User: What is the target, and where is the site?

Expert: It is a glycosyltransferase 2-like domain-containing protein from Helicobacter cholecystus, possibly just one domain of it. The site is a helical stretch with a neighbouring loop and strand. All structures and binding effects here are computed estimates that still await experimental testing.

User: The target sequence is: MVGRGGGKHPFFSLIVLSYNKETFIEKCLQSCINQTFKNIEIIIVDDYSSDKTISILEKYQTIKYLSIIKNTANYGAFASRVIGEQQAKGEYIIHIDGDDFIRTTMCERLYEHCKTKQKDIIACGWINY

The starting binder, a nanobody, is: QVQLVESGGGLVQPGGSLRLSCAASRSLSDLLYMGWYRQAPGKERESVASHRRGFSPEYADSVKGRFTISRDNAKNTVYLQMNSLKPEDTAVYYCTTIFDGILGPSWGQGTQVTVSS

Folding the sequences together gives this model.
């Protein structure tokens, strides 16, 4: 099963939490963009960064499946995750911290598990290993 | 689209208590997130207490054991109980909420808390 019956909605929403991560955020974001599985959206929630994080993120704002939400104050991780989830259109949500990165095959492997076992994927943040 | 009105601030001596109220213009049945933030002069706004539906409340380390976030659904009101107040708790306190069906947070106008002898 392709998990893409609608074709109009992503299968995964990757929600990246970003706060003062100027040295890490670009690697994290590129690992999300370079996923081998293409039926995704990327939602970056920047929690009012004061370093170069926002200017780095803005380099990617023209990517059609990528959205940047800029919080107007530092709300913390709880609120930022809820903000990202409100925007998400995917059947499943994956939470990613801005100082982590993911293997480029991660979403493909998750999709194969979902298709084979037909179970819900619980978003738990994929931690670097 | 959601109006939030904070009240209950004021002048209090060190060691005293205050309860802040945040009245919302809509039912709390769809509330996803509630939080209290504070901003002292010359400082950035910081999270003090928050609650995400389905999770335990979180508190800043500086207020753990002294402050408690709660709500009253019948009154559409979010509360912050502040005990054992210290001069460093002096700030404008803001309520914020996120409701299902309304994008993004709503903010109140703030209520001043001053802890001084």
């Amino acid at each position: 099963m392709v998990g893409r019956g609608g074709g109009k909605h992503p299968f995964f929403s990757l929600i990246v939490l970003s706060y003062n991560k100027e040295t890490f955020i670009e690697k994290c974001l590129q690992s999300c963009i370079n996923q081998t599985f293409k039926n995704i959206e990327i939602i970056i929630v920047d929690d009012y960064s004061s370093d170069k994080t926002i200017s780095i993120l803005e380099k990617y704002q023209t990517i059609k499946y990528l959205s940047i939400i800029k919080n107007t104050a530092n709300y913390g991780a709880f609120a930022s995750r809820v903000i990202g989830e409100q925007q998400a259109k995917g059947e499943y949500i994956i939470h990613i911290d801005g100082d982590d990165f993911i293997r480029t095959t991660m979403c493909e492997r998750l999709y194969e598990h979902c298709k084979t076992k037909q179970k819900d994927i619980i978003a738990c943040g994929w931690i670097n290993y | 689209q959601v109006q939030l009105v904070e009240s209950g601030g004021g002048l209090v001596q060190p060691g005293g208590s205050l309860r802040l109220s945040c009245a919302a213009s809509r039912s709390l049945s769809d509330l996803l997130y509630m939080g209290w933030y504070r901003q002292a002069p010359g400082k950035e706004r910081e999270s003090v207490a928050s609650h995400r539906r389905g999770f335990s409340p979180e508190y800043a380390d500086s207020v753990k054991g002294r402050f408690t976030i709660s709500r009253d659904n019948a009154k559409n009101t979010v509360y912050l109980q502040m005990n054992s107040l210290k001069p460093e708790d002096t700030a404008v306190y803001y309520c914020t909420t996120i409701f299902d069906g309304i994008l993004g947070p709503s903010w109140g106008q703030g209520t001043q808390v001053t802890v001084s002898s």

Numbering runs sequentially along each chain, without an antibody scheme. What does the binder swap Glu58→Asn do?

Expert: It ranks lower than the start, which remains the incumbent. The swap removes a negative charge from CDR2, but neither design is placed reliably on the target, so contacts cannot explain the drop.

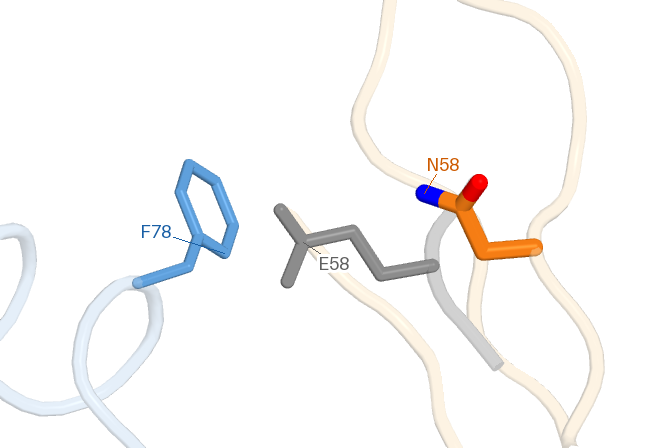
Glu58→Asn near target Phe78, with the old side chain gray, the new one orange and target residues blue. Dashes in these pictures mark polar contacts in a single prediction; the text goes by what most predictions agree on, which may be fewer bonds.

User: And Pro57→Thr, next door?

Expert: This variant comes out far ahead in the prediction and becomes the incumbent. A credible pose emerges, yet Thr57 makes no consistent target contact. The benefit is probably indirect: removing proline's backbone constraint may let CDR2 settle differently.

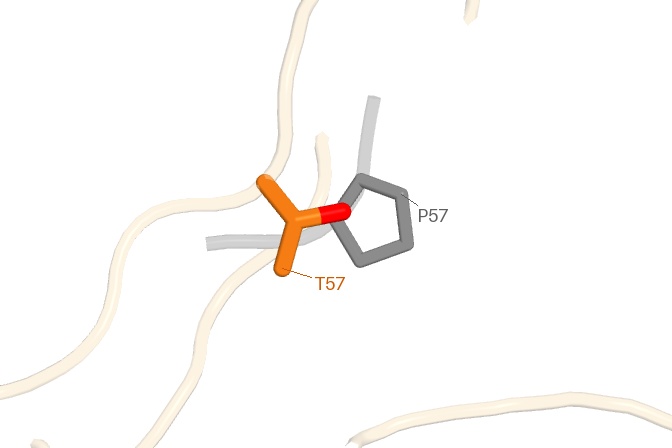
Pro57→Thr, with no target residue close enough to draw.

User: What about Ile102→Glu in CDR3?

Expert: It ranks far lower. Ile102 hydrogen-bonds to target Gln86 through its backbone, while the variant has no dependable pose. Glutamate has the same backbone atoms, so the hydrophobic side chain may help hold the loop in position.

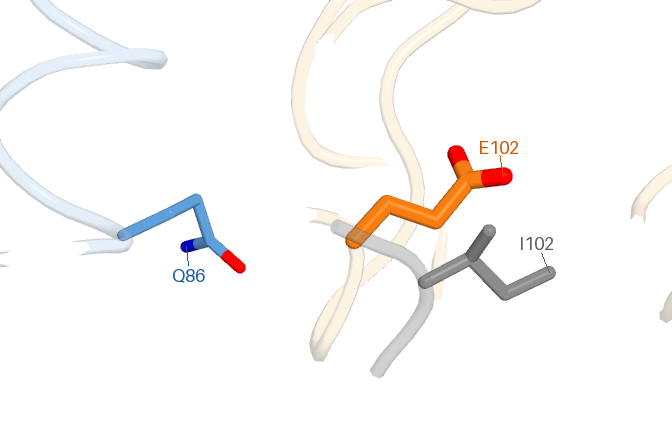
Ile102→Glu beside target Gln86.

User: How does Arg52→Tyr in CDR2 fare?

Expert: It ranks about level, so the incumbent stays. Arg52 lies against target Phe78 and Val82 and forms a salt bridge with Glu85. Tyrosine keeps that packing and both touches and hydrogen-bonds to Glu85, while binder Arg53 takes over the salt bridge and Ser56 settles against Phe78. However, binder Thr96 and Trp107 lose contacts with target Tyr75, and Ile98 loses target Ile83. Gains and losses appear to cancel.

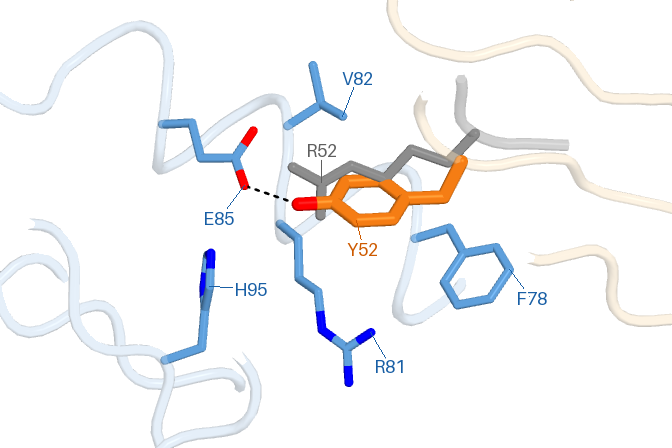
Arg52→Tyr among target Phe78, Arg81, Val82, Glu85 and His95.

User: Suppose we combine Arg52→Tyr/Glu58→Tyr/Phe99→Tyr?

Expert: The combination falls far behind in the prediction, with no reliable placement. Besides Arg52's contacts, the incumbent has Glu58 against target Phe78 and the Phe99 backbone bonded to target Gln86. Tyr52 alone is tolerated, which points toward the other swaps or their combination, without singling one out.

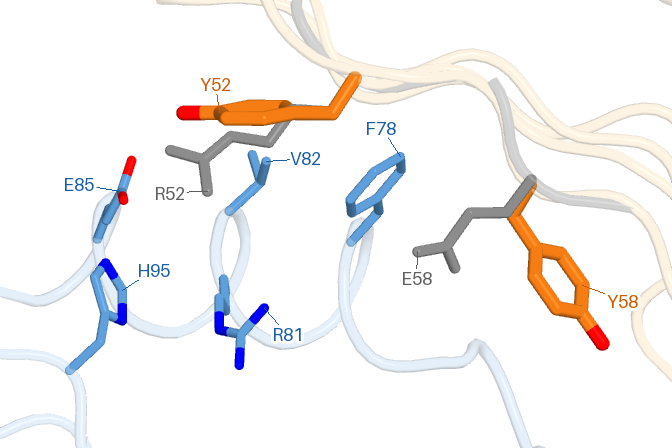
Arg52→Tyr/Glu58→Tyr laid onto the incumbent's pose, near target Phe78, Val82 and Glu85.

User: What happens with Tyr33→Arg in CDR1?

Expert: It is predicted to destabilize the complex severely. Tyr33 rests on target Phe78 and Ala79, whereas the arginine variant finds no convincing pose. A flat aromatic ring plausibly suits this nonpolar patch better than a flexible, charged side chain.

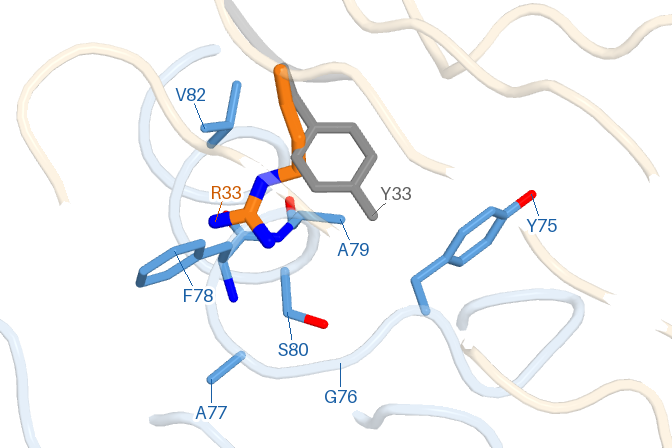
Tyr33→Arg laid onto the incumbent's pose, near target Phe78 and Ala79.

User: And Tyr33→Gln/Ser50→Asn/Ser56→Thr?

Expert: This ranks far lower, and its placement is uncertain. The two CDR2 serines only graze target Phe78, while Tyr33 packs against it. Losing that ring again is a reasonable suspect, though the swaps cannot be separated here.

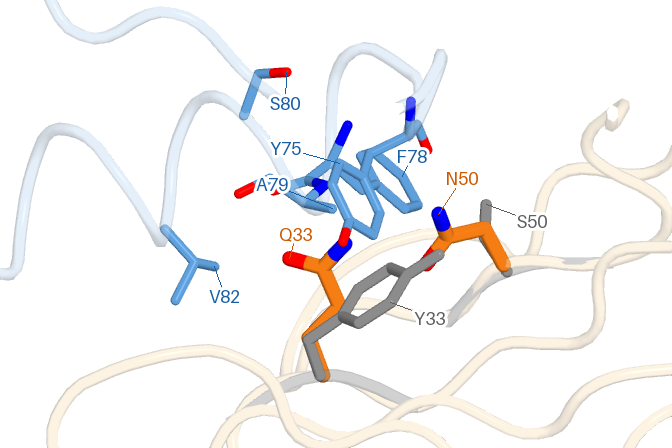
Tyr33→Gln/Ser50→Asn laid onto the incumbent's pose, near target Tyr75, Phe78 and Ala79.

User: What does Leu103→Asn do in CDR3?

Expert: The variant comes out far behind in the prediction. Leu103 leans on target Gln86, and with asparagine no clear pose remains. Although an amide could in principle hydrogen-bond to glutamine, leucine's fit seems to matter more.

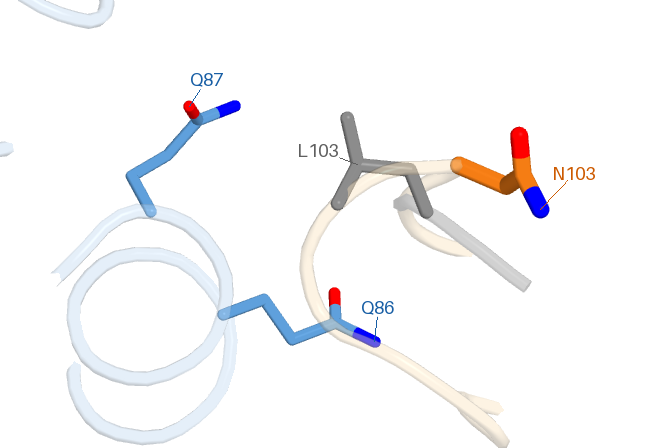
Leu103→Asn laid onto the incumbent's pose, near target Gln86 and Gln87.

User: How about Ile102→Thr?

Expert: It ranks far lower, leaving no trustworthy pose in which to find the backbone bond to target Gln86. Threonine keeps isoleucine's branching but is smaller and polar. Together with the glutamate result, this suggests that nonpolar bulk supports the loop.

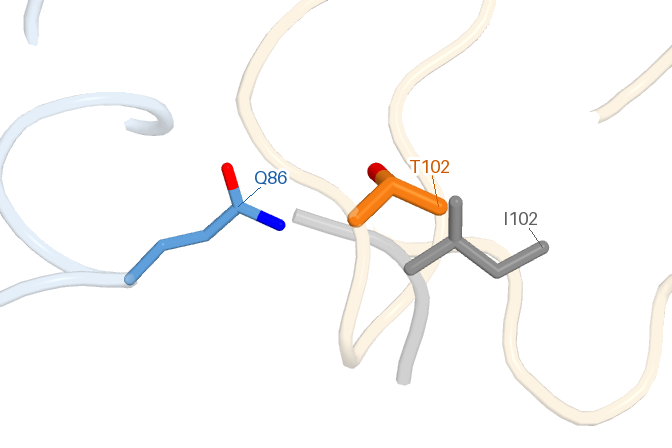
Ile102→Thr beside target Gln86.

User: And Phe99→Ala?

Expert: A large destabilization is predicted, along with loss of a defined pose. Phe99 meets target Gln86 through a backbone hydrogen bond, which alanine could also make. The ring may instead help shape CDR3, but the contacts do not establish that.

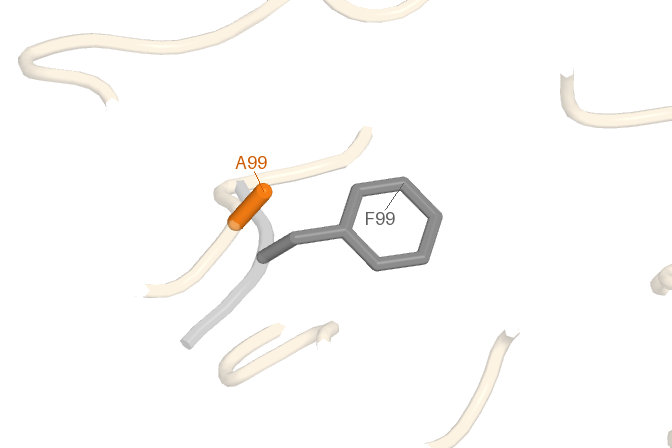
Phe99→Ala, with no target residue close enough to draw.

User: What about Ser56→Asn in CDR2?

Expert: The ranking is essentially unchanged, and the incumbent stays. Both small polar residues merely brush target Phe78, so there seems little to gain or lose between them.

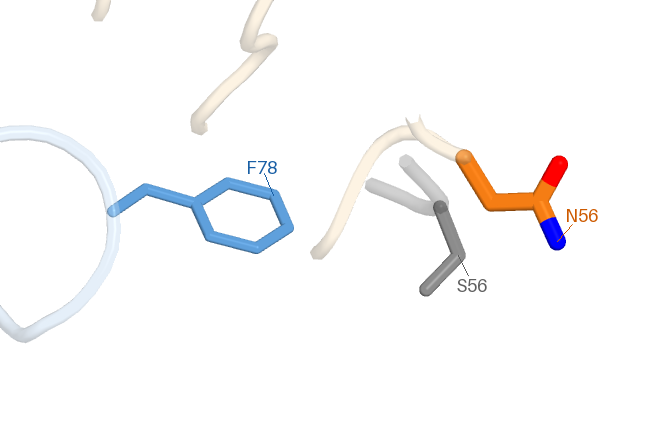
Ser56→Asn near target Phe78.

User: How does Ile98→Val in CDR3 do?

Expert: It drops far behind in the prediction. Ile98 packs against target Ala79, Val82 and Ile83, while the valine variant cannot be placed with confidence. Shortening the side chain might loosen that contact in this particular design, but the contacts alone do not explain so large an effect.

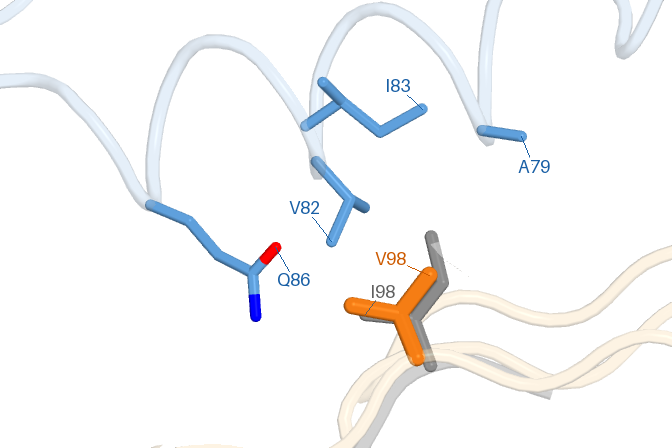
Ile98→Val among target Ala79, Val82, Ile83 and Gln86.

User: And Arg52→Gly?

Expert: This variant ranks far lower and has no settled pose. Glycine offers nothing to cover target Phe78 and Val82 or reach Glu85. Arginine and tyrosine do both, suggesting that the position needs a large side chain with a polar tip.

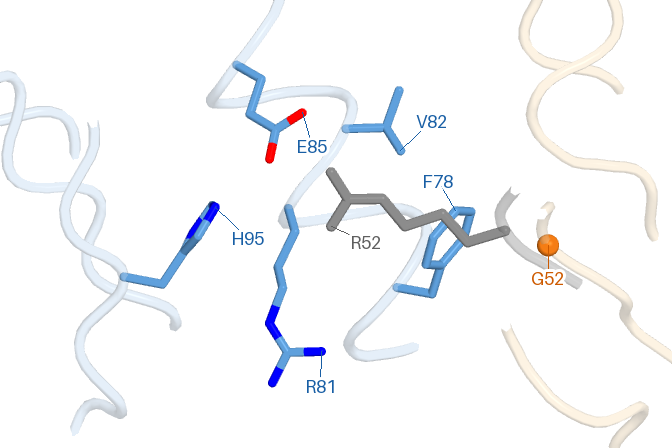
Arg52→Gly near target Phe78, Val82 and Glu85.

User: What comes of Leu32→Asn/His51→Tyr/Arg52→Ser?

Expert: Together they are predicted to destabilize the complex greatly, and the pose becomes unreliable. In the incumbent, Leu32 in CDR1 sits on target Val82, and His51 in CDR2 only skims Phe78. Shrinking Arg52 fits the glycine result, but making position 32 polar or enlarging position 51 could also contribute.

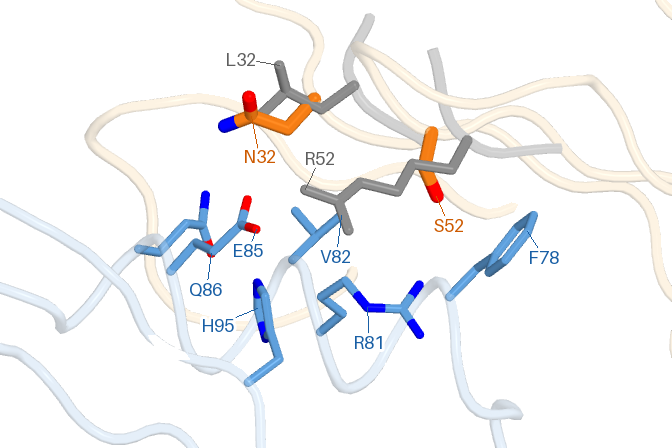
Leu32→Asn/Arg52→Ser near target Phe78, Val82 and Glu85.

User: What about Leu103→Ile?

Expert: It ranks far lower, with no dependable pose to replace leucine's packing on target Gln86. Isoleucine is just as large and nonpolar but branches nearer the backbone. Since asparagine also fares poorly, both shape and nonpolar character appear to matter.

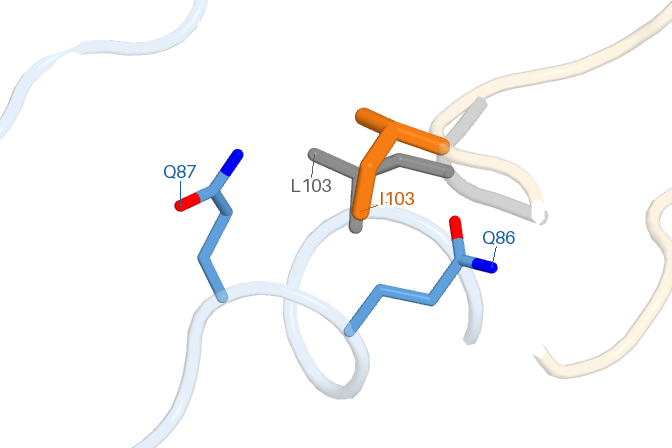
Leu103→Ile near target Gln86 and Gln87.

User: And Arg52→Tyr/Ile98→Gly/Pro105→Leu?

Expert: This variant comes out ahead in the prediction and becomes the incumbent. Tyr52 keeps arginine's packing on target Phe78 and Val82, extends it to Arg81 and His95, and hydrogen-bonds to Glu85 and His95. Binder Arg53 supplies the salt bridge to Glu85, Leu32 also reaches Glu85, and Tyr33 gains Val82.

In CDR3, Gly98 gives up isoleucine's packing and only brushes target Val82 and Gln86. Leu105 keeps proline's contact with target Ile83 but loses Tyr75. Binder Thr96 also leaves Tyr75, and Trp107 loses its hydrogen bond to it.

Tyr52 alone is neutral and Val98 alone ranks far lower, so the gain seems to depend on context. Glycine and the loss of proline may let the binder reseat itself, but no single swap can take the credit.

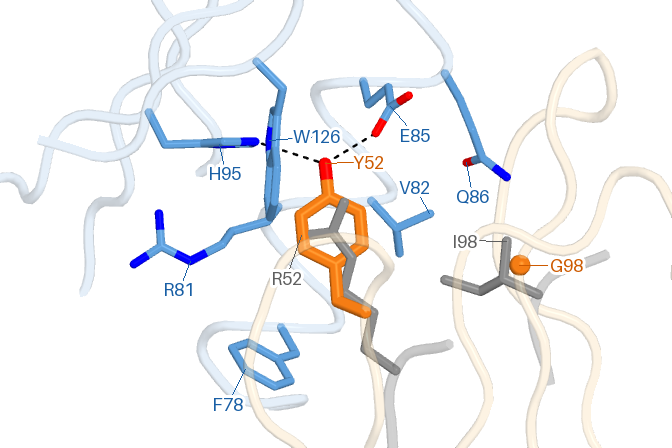
Arg52→Tyr/Ile98→Gly among target Phe78, Arg81, Val82, Glu85, Gln86 and His95.

User: What does Asp100→Arg in CDR3 do?

Expert: It ranks higher and takes over as the incumbent. Asp100 has no lasting target contact, and Arg100 just reaches target Glu85. No salt bridge is evident, so the gain may reflect replacing a negative charge with a positive one near that glutamate.

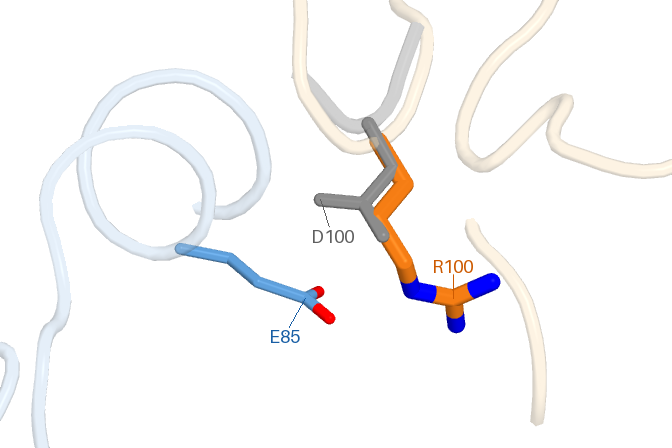
Asp100→Arg near target Glu85.

User: Which design is best overall?

Expert: The one carrying Arg52→Tyr/Pro57→Thr/Ile98→Gly/Asp100→Arg/Pro105→Leu. It ranks far above the start, with a confidently predicted interface.

Its sequence is: QVQLVESGGGLVQPGGSLRLSCAASRSLSDLLYMGWYRQAPGKERESVASHYRGFSTEYADSVKGRFTISRDNAKNTVYLQMNSLKPEDTAVYYCTTGFRGILGLSWGQGTQVTVSS

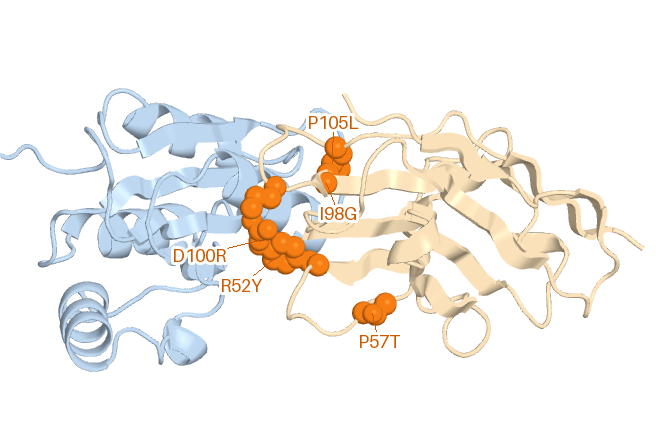
The final complex, with the target pale blue, the binder pale orange and side chains that differ from the start as orange spheres.

User: So what does this target want from a binder?

Expert: The predictions favor aromatic and nonpolar cover for the target's Phe78, Ala79 and Val82, supplied by binder Leu32, Tyr33, Tyr52 and Phe55, with Glu58 also against Phe78. Position 52 does best with bulk and a polar tip, here reaching target Glu85 and His95. Positive charge near Glu85 is favored, from binder Arg53 and apparently Arg100.

Target Gln86 takes backbone hydrogen bonds from binder Phe99, Ile102 and Gly104, plus packing from Leu103. Binder Leu105 covers target Ile83, while framework Trp107 packs against target Tyr75 and framework Tyr37 bonds to its backbone. Threonine is favored over proline at binder position 57, and Gly98 is supported only alongside Tyr52 and Leu105.

The predictions argue against losing the binder's ring at 33 or 99, shrinking 52, making 102 or 103 polar, and assuming that conservative swaps such as Ile98→Val or Leu103→Ile are safe.